Designing a nanobody against L-threonylcarbamoyladenylate synthase

A surface that mixes charged and greasy side chains poses an awkward problem: a binder must cover the nonpolar groups without leaving the polar ones stripped of water and short of partners. The site on L-threonylcarbamoyladenylate synthase from Prochlorococcus was such a surface, with acids, lysines and aromatic rings spread over helices and loops. The binder was a nanobody of 116 residues. All structures and binding changes described here came from computation, and none was measured in the laboratory.

Target sequence: MQFVAENEMITQQFGIFDLALKLKKGSLALFPTDTLPALCSYPKYSKKIWTIKKRPSSKPLILMGGCSDDLFEFVHPCALEESLQLAKIYWPGALTMVLPTIGNFSKYLNGNSNAVGFRVPALRIARDLLMQTGPLATTSANISGETPVKDAMEASIQFPEIPILAPIPWPSSSGMASTVVEWKNGKWNLLRPGSVVLK

Starting nanobody: QVQLVESGGGLVQPRGSLRLSCAASGFTFRGALMSWYRQAPGKEREMVSTIRSGSSYTNYSDSVKGRFTISRDNAKNTVYLHMNSLKPEDTAVYYCNANFLGYVPWGQGTQVTVSS

Folding the sequences together gives this model.
């Protein structure tokens, strides 16, 4: 049996600019982060994510951005000062902040409330993609109930028709989901522990 | 209703300069990624430059780096493209584009012609 380089076996791989164009046309995409590989779309097309993952409609998506400035345009003023303080310390990084939002966009991510999880990932190539696209709806790259994928090859096997961010191989990730905190009732509430520990 | 209206195109000599403007209405301008694209006859539309809503981050195609500058004025809901050191290969229809969470309106375009 001939060995075929991983790069040659994954035919749906694209650099940042080409992947961004596919996303603009409504495609889903797969890209690495410092925690777990992500499955993403623009919020307009996020229903495709619930469908392909067989994800319960009650489980929200988060909004990832390339920088905090791009995300804070969506954060309700009541939480802006406190979220900026955490972002200065922990972003880019493995922290997801659940914050109240302005406008109606939360319906694309969380049909149960106007609170949305926000994150700026630490991995540079993930941020480079997000700087090109703007914020994207994201979740871990796995069929619901199955183990998250670890690399581009596993991602392509589980999602064979979904474009993948090049170059591959992807950098190693922690394999641990981000820490999740929520701003509610004037304080931060821990929803999920992870590698980031608030002081 | 959503509108993007480009202006500032025209005929210019090589090495000359132009400033394009794009006035936006009907959506939350501050939250949108704003871009310029161009399309020369017989070619596909290509990205020229992009600017973030809440940061100073800008991005440029290799063919225009160092010659073009994108900027935005959120108070006027307007994005600009300052084009310097123009070349005949910059001749194209220039389109303004916004991306607001996947909603992608386009302007009608403005013609830029660089004489040879």
């Amino acid at each position: 049996m001939q060995f075929v380089a991983e790069n040659e076996m994954i035919t749906q791989q694209f650099g940042i600019f080409d992947l961004a164009l596919k996303l603009k046309k409504g495609s889903l995409a797969l890209f690495p982060t410092d925690t777990l590989p992500a499955l993403c779309s623009y919020p307009k097309y996020s229903k495709k994510i619930w469908t392909i993952k067989k994800r319960p409609s009650s489980k929200p998506l988060i909004l990832m951005g390339g920088c905090s400035d791009d995300l804070f345009e969506f954060v309700h003023p009541c939480a802006l000062e406190e979220s900026l303080q955490l972002a200065k310390i922990y972003w880019p990084g493995a922290l997801t902040m659940v914050l109240p939002t302005i406008g109606n966009f939360s319906k694309y991510l969380n049909g149960n409330s106007n609170a949305v999880g926000f994150r700026v990932p630490a991995l540079r190539i993930a941020r480079d993609l997000l700087m090109q696209t703007g914020p994207l709806a994201t979740t871990s790259a796995n069929i619901s109930g199955e183990t998250p994928v670890k690399d581009a090859m596993e991602a392509s096997i589980q999602f064979p028709e979904i474009p993948i961010l090049a170059p591959i191989p992807w950098p190693s990730s922690s394999g641990m989901a981000s820490t999740v905190v929520e701003w509610k009732n004037g304080k931060w509430n821990l929803l999920r522990p992870g590698s980031v520990v608030l002081k | 209703q959503v509108q993007l209206v480009e202006s500032g195109g025209g005929l210019v000599q090589p090495r000359g300069s132009l400033r394009l403007s794009c006035a936006a209405s009907g959506f939350t301008f501050r939250g949108a990624l704003m871009s310029w694209y161009r399309q020369a006859p017989g070619k596909e539309r290509e990205m020229v430059s992009t600017i973030r809503s809440g940061s100073s981050y800008t991005n440029y195609s290799d063919s225009v780096k160092g010659r073009f500058t994108i900027s935005r004025d959120n108070a006027k809901n307007t994005v600009y493209l300052h084009m310097n050191s123009l070349k005949p290969e910059d001749t194209a229809v220039y389109y303004c584009n916004a991306n607001f969470l996947g909603y992608v309106p386009w302007g009608q375009g403005t013609q830029v012609t660089v004489s040879s």

Residues were numbered sequentially along each chain, without an antibody numbering scheme. In the starting model, the nanobody's CDR1 and CDR2 formed salt bridges to the target's Glu73 and Asp70, its CDR3 lay against Tyr42, Lys44, Phe74, Phe105 and Tyr108, and its framework reached Phe17 and Lys24. Each candidate carried one nanobody mutation and was compared with the working design, the best obtained up to that point.

1. Y57N appeared to leave predicted affinity for the target lower. Tyr57, in CDR2, had packed against the target's Met131, a pairing that suits a broad aromatic ring and a flexible, sulfur-containing side chain. With asparagine, the model could not place the nanobody reliably. The short amide probably offered too little nonpolar surface to cover the methionine, and Tyr57 was retained.

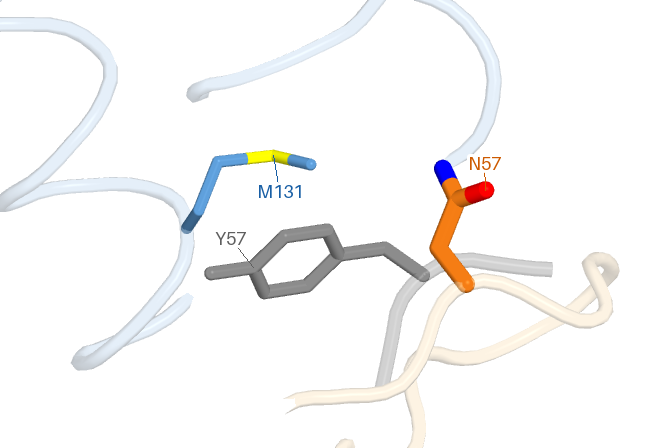
Y57N is shown beside the target's Met131, with the old side chain in gray, the new one in orange and target residues in blue. Here and below, any dashes link polar atoms that lie close in one sampled model; the text counts only contacts that most of the models share.

2. R52Y was examined next, and predicted binding was essentially unaffected. Arg52, in CDR2, had formed a salt bridge with the target's Asp70, packed on Asp70 and Met131, and hydrogen-bonded to the backbone of Leu130 and Met131. Tyrosine gave up Asp70 but lay against Met131 and Gln132 and bonded to their backbone. One set of contacts apparently paid for the other, and with no gain the arginine stayed.

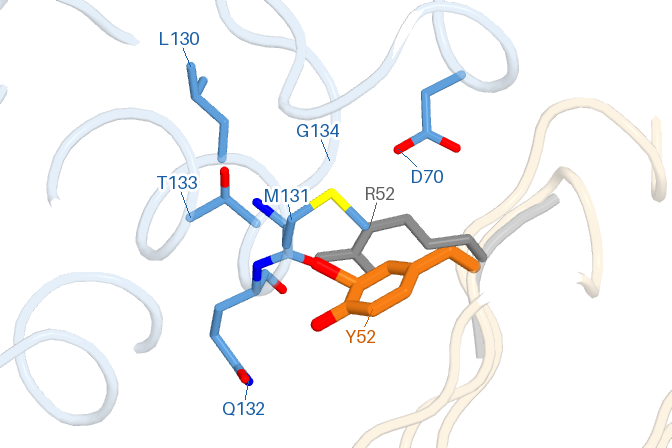
R52Y is shown with the target's Asp70 and the stretch from Leu130 to Gly134.

3. With G54D installed, the nanobody was predicted to be a roughly equivalent binder. Gly54, in CDR2, had only grazed the target's Asp69. Aspartate found no lasting partner, as might be expected of an acid brought near another acid, and the nanobody shifted on the target. Its Arg30 lost the salt bridge to Glu73, Tyr37 its bond to Lys24, and Arg52 its bond to the Met131 backbone. In exchange, Tyr37 packed on Leu21, and Thr50 packed on and bonded to Gln132. An unchanged outcome thus concealed a rearranged interface. The mutation was not kept.

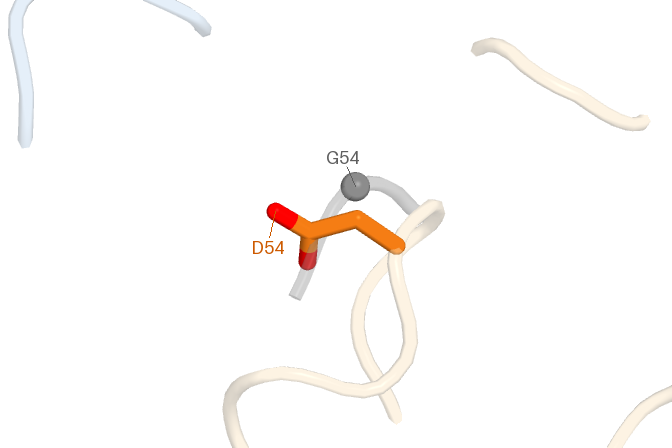
G54D is shown with the old binder laid onto the new pose and no target residue near enough to be drawn.

4. The expected effect of Y103A on affinity was negligible. Tyr103, in CDR3, had packed on the target's Lys44 and Tyr108 and hydrogen-bonded to the latter. Alanine lost Tyr108, but touched Lys24 and bonded to Lys44 through its backbone. Around the target's Lys24, the nanobody's Asn97 and Ala98 gained contacts while Val104 and Tyr37 lost theirs, Tyr37 settling on Leu21 instead. This readjustment seemed to make the ring dispensable, but brought no advantage, so Tyr103 remained.

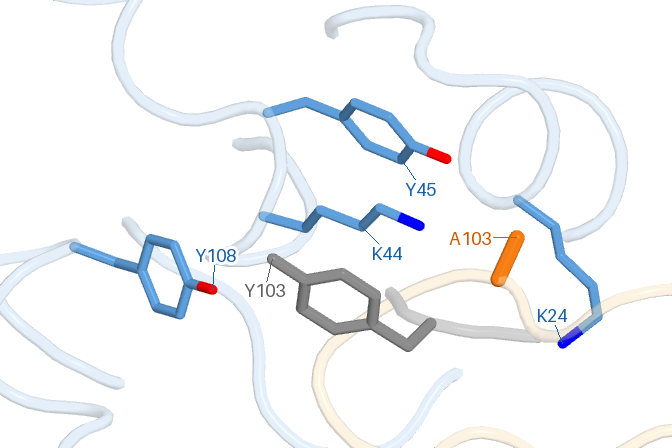
Y103A is shown with the target's Lys24, Lys44, Tyr45 and Tyr108.

5. Once N99D was made, the predicted interaction with the target was undermined. Asn99, in CDR3, had both packed on and hydrogen-bonded to Tyr42 in a target loop. The aspartate candidate yielded no dependable pose. The two side chains are nearly the same shape, so the likely cause was chemical: aspartate cannot donate a hydrogen bond as the amide can, and its charge is costly to remove from water. Asn99 was kept.

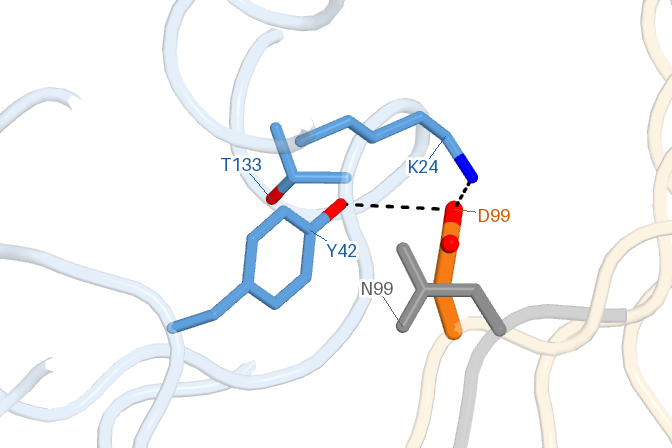
N99D is shown with the target's Lys24, Tyr42 and Thr133.

6. G31L appeared to lower predicted affinity. Gly31, in CDR1, had made only glancing contact with the target's Phe74. Leucine is ordinarily a good partner for an aromatic ring, yet the model found no convincing arrangement for this complex. The branched side chain may have needed more room than there was beside the target helix. The working design was unchanged.

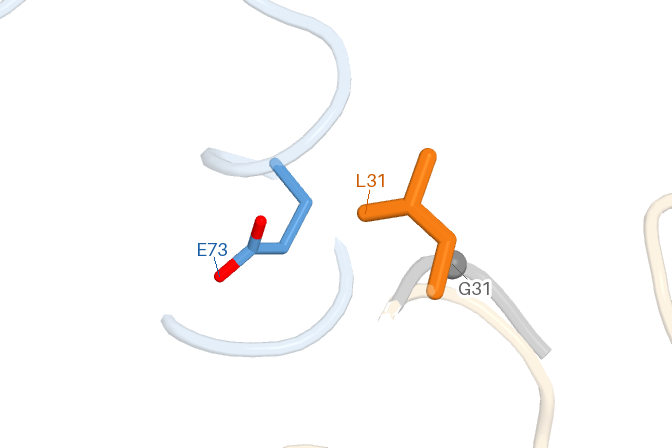
G31L is shown next to the target's Glu73.

7. When R52W was examined, computed binding stayed about the same. Tryptophan gave up the arginine's salt bridge and its bonds to the target backbone at Leu130 and Met131. It still hydrogen-bonded to Asp70, as an indole NH can, and it packed on Asp70, Met131 and Gln132. As with tyrosine, added packing seemed to offset the loss of charge in this background. Arg52 again stayed.

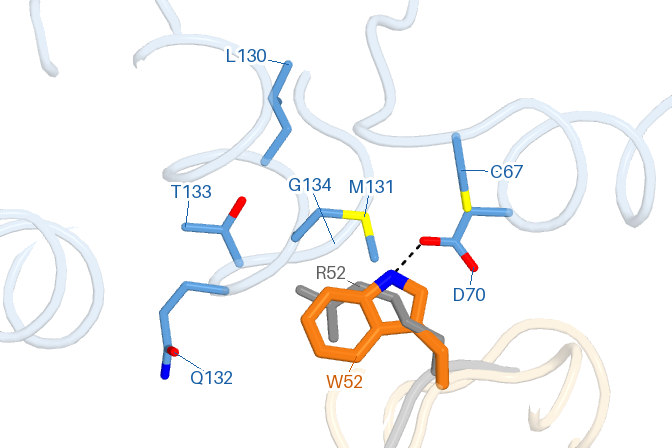
R52W is shown among the target's Cys67, Asp70, Met131 and Gln132.

8. With G54S installed, the nanobody was predicted to be a superior binder. Where glycine had merely brushed the target's Asp69, serine packed against it and hydrogen-bonded to Asp70. Elsewhere, the nanobody's Tyr37 lost its bond to Lys24. A small hydroxyl can donate to a carboxylate without bringing a like charge, which plausibly explained why serine helped where aspartate had not. This candidate became the working design.

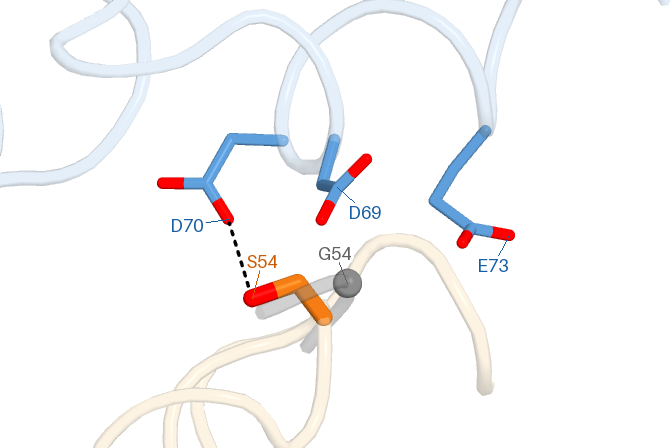
G54S is shown with the target's Asp69, Asp70 and Glu73.

9. The predicted effect of F100I on affinity was detrimental. Phe100, in CDR3, had rested ring against ring on the target's Phe74, and with isoleucine no trustworthy pose emerged. Both residues are hydrophobic, so greasiness alone was evidently insufficient. The shorter, branched isoleucine probably could not reproduce the reach and flat face of the ring. Phe100 was retained.

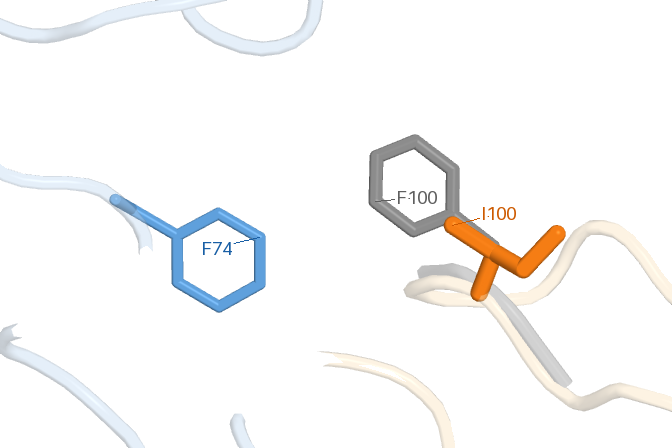
F100I is shown beside the target's Phe74.

10. Once R52Y was made in the design carrying Ser54, the predicted interaction was weakened. Here Arg52 had held its salt bridge to the target's Asp70, packed on Met131 and bonded to that residue's backbone. The tyrosine version could not be positioned with any certainty, although the same mutation had been neutral in candidate 2. Perhaps the bond from Ser54 to Asp70 left CDR2 less free to accommodate a rigid ring, but the contacts did not establish this. The mutation was dropped.

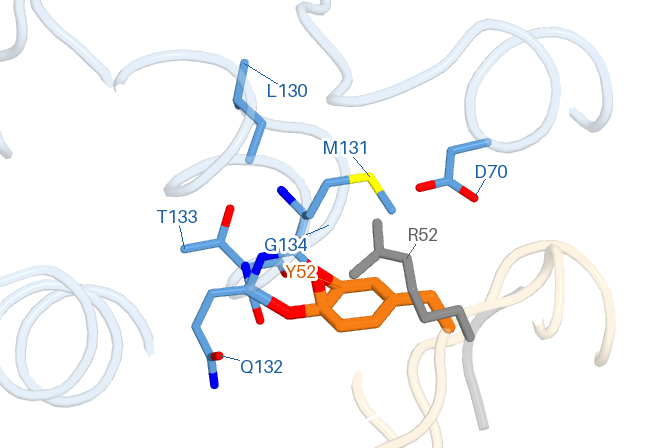
R52Y is shown with the target's Asp70 and residues Leu130 through Gly134.

11. V104R appeared to leave predicted affinity much lower. Val104, in CDR3, had packed against the target's Lys24, whose long hydrocarbon stem can accept a nonpolar neighbor. The arginine candidate had no reliable binding geometry. A bulky cation beside the lysine would plausibly have both crowded and repelled it, and valine was kept.

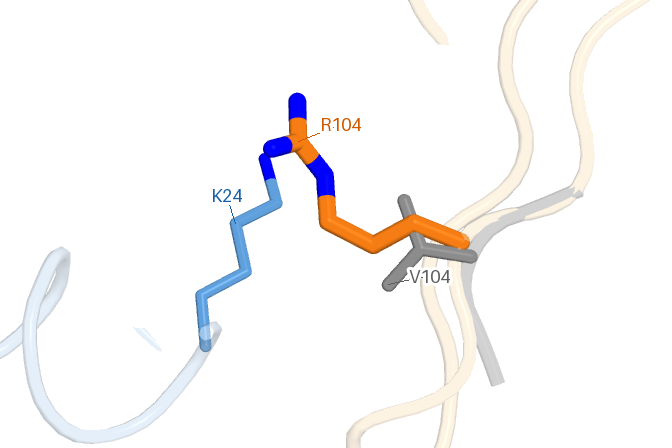
V104R is shown near the target's Lys24, with the variant laid onto the earlier design's pose.

12. R52N was examined, and predicted binding was greatly enhanced. Asparagine surrendered the arginine's salt bridge and its hold on the target's Met131, and instead packed on and hydrogen-bonded to Asp70. Relative to the working design, the nanobody's Tyr37 gained packing on Leu21, Met47 on Phe17, and Thr50 a bond to Gln132, while Val104 no longer packed on Lys24. Arginine, tyrosine and tryptophan are all large, so a compact donor may have let the framework seat more closely while still satisfying Asp70. The mutation was carried forward alongside G54S.

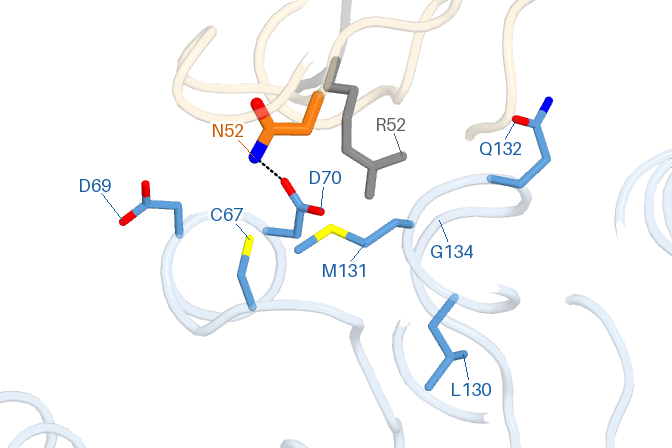
R52N is shown with the target's Asp69, Asp70, Met131 and Gln132 among its neighbors.

13. With N99K installed, the nanobody was predicted to be a far inferior binder. In the working design, Asn99 packed on the target's Tyr42 and Thr133 and hydrogen-bonded to Tyr42 and to the backbone of Gln132 and Thr133. Lysine left the pose unresolved. It is longer, can only donate hydrogen bonds, and would have brought positive charge near the target's Lys24. Since aspartate had also done worse, the position seemed to call for a short, neutral amide, and Asn99 stayed.

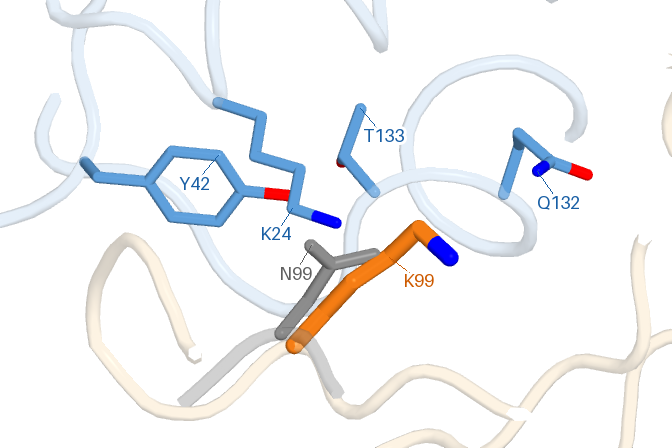
N99K is shown with the target's Lys24, Tyr42, Gln132 and Thr133.

14. The predicted effect of G31A on affinity was strongly beneficial. Gly31 had scarcely reached the target's Glu73 and Phe74, whereas alanine packed on both, with no other contact changes noted. A methyl group apparently filled a small gap against the helix and may also have steadied CDR1. Leucine had been unfavorable here, albeit in an earlier background, which suggested a narrow limit on size. This candidate became the working design.

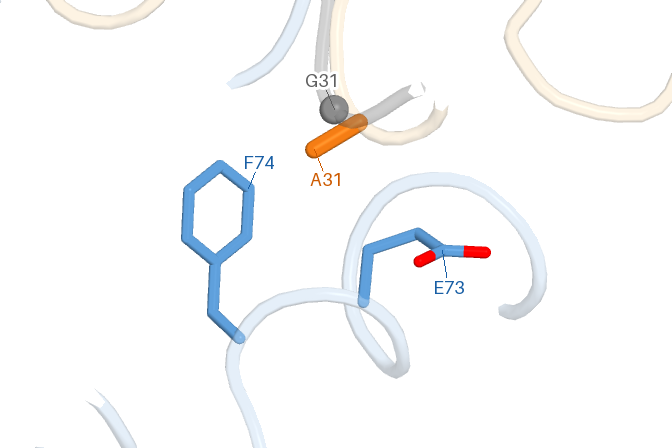
G31A is shown against the target's Glu73 and Phe74.

15. Once L33D was made, the predicted interaction was severely undermined. Leu33, in CDR1, had packed on the target's Met131, Gln132 and Gly134, where a helix runs into a loop. With aspartate, no credible complex was obtained. The mutation removed nonpolar packing and probably forced a carboxylate into a sheltered spot not far from the target's Asp70. Leu33 was retained.

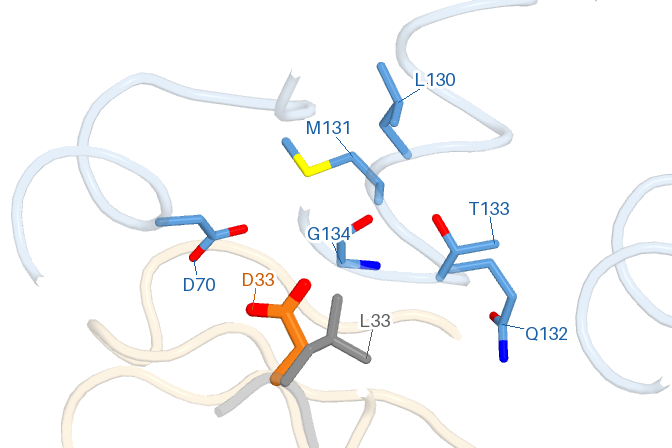
L33D is shown with the target's Asp70, Met131, Gln132 and Gly134, the variant laid onto the earlier design's pose.

16. A98V appeared to reduce predicted affinity. Ala98, in CDR3, had hydrogen-bonded to the target's Lys24 through its backbone, and valine preserved that bond. The changes lay elsewhere: the nanobody's Ala31 lost Phe74, Leu33 left Met131 and Gln132 for Asp70, and Tyr57 gained packing on Cys67 and a bond to Asp70. The larger side chain may have nudged neighboring loops out of better positions, though the local contact did not explain the result. Ala98 was kept.

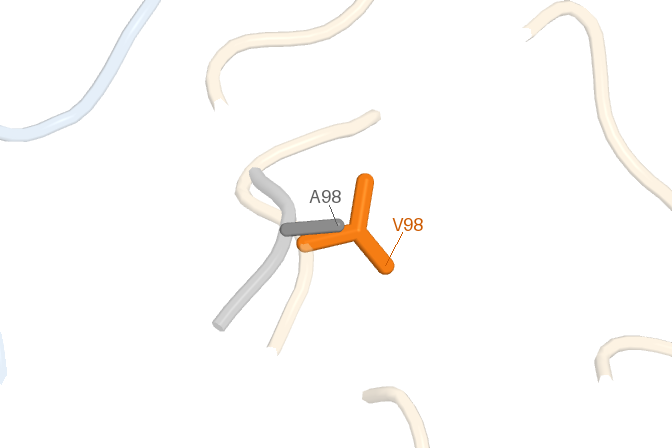
A98V is shown alone, with no target residue close enough to be drawn.

The best design overall was candidate 14, carrying G31A+R52N+G54S. It was predicted to bind far better than the starting nanobody, and its interface was modelled with confidence.

Final nanobody: QVQLVESGGGLVQPRGSLRLSCAASGFTFRAALMSWYRQAPGKEREMVSTINSSSSYTNYSDSVKGRFTISRDNAKNTVYLHMNSLKPEDTAVYYCNANFLGYVPWGQGTQVTVSS

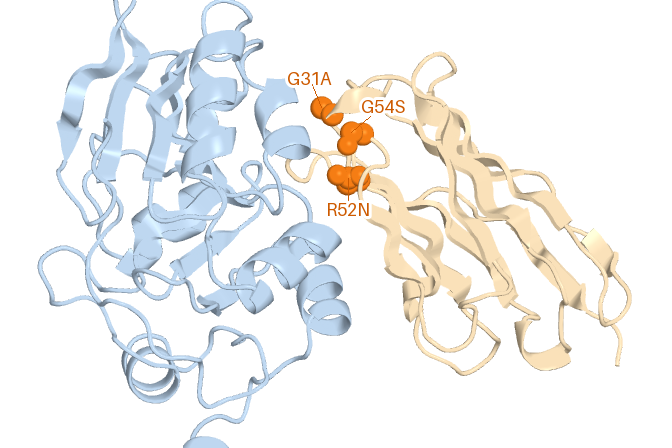
The whole final complex is shown with the target in pale blue, the nanobody in pale orange and the side chains that differ from the start as orange spheres.

For the target's acidic pair, Asp69 and Asp70, the predictions favored small, neutral hydrogen-bond donors in CDR2: Asn52 and Ser54, joined in the final model by Ser53 and Ser56. Aromatic rings at nanobody position 52 and an acid at 54 brought no gain. The target's Phe74 was best met by a methyl group from Ala31 and a ring from Phe100, and its Met131 by the nonpolar surfaces of Leu33 and Tyr57. Asn99 supplied the neutral amide that suited the target's Tyr42 and the backbone of Gln132 and Thr133.

The nanobody's Arg30 paired with Glu73, Leu101 packed on Pro43, Phe74 and Phe105, and framework residues covered Phe17 and Leu21, although none of those positions was varied. The ring of Tyr103 appeared optional in the starting design. The predictions argued against either charge at nanobody position 99, an acid at 33, arginine at 104 beside the target's Lys24, a short polar residue at 57, isoleucine at 100, and branched side chains in place of alanine at 31 or 98.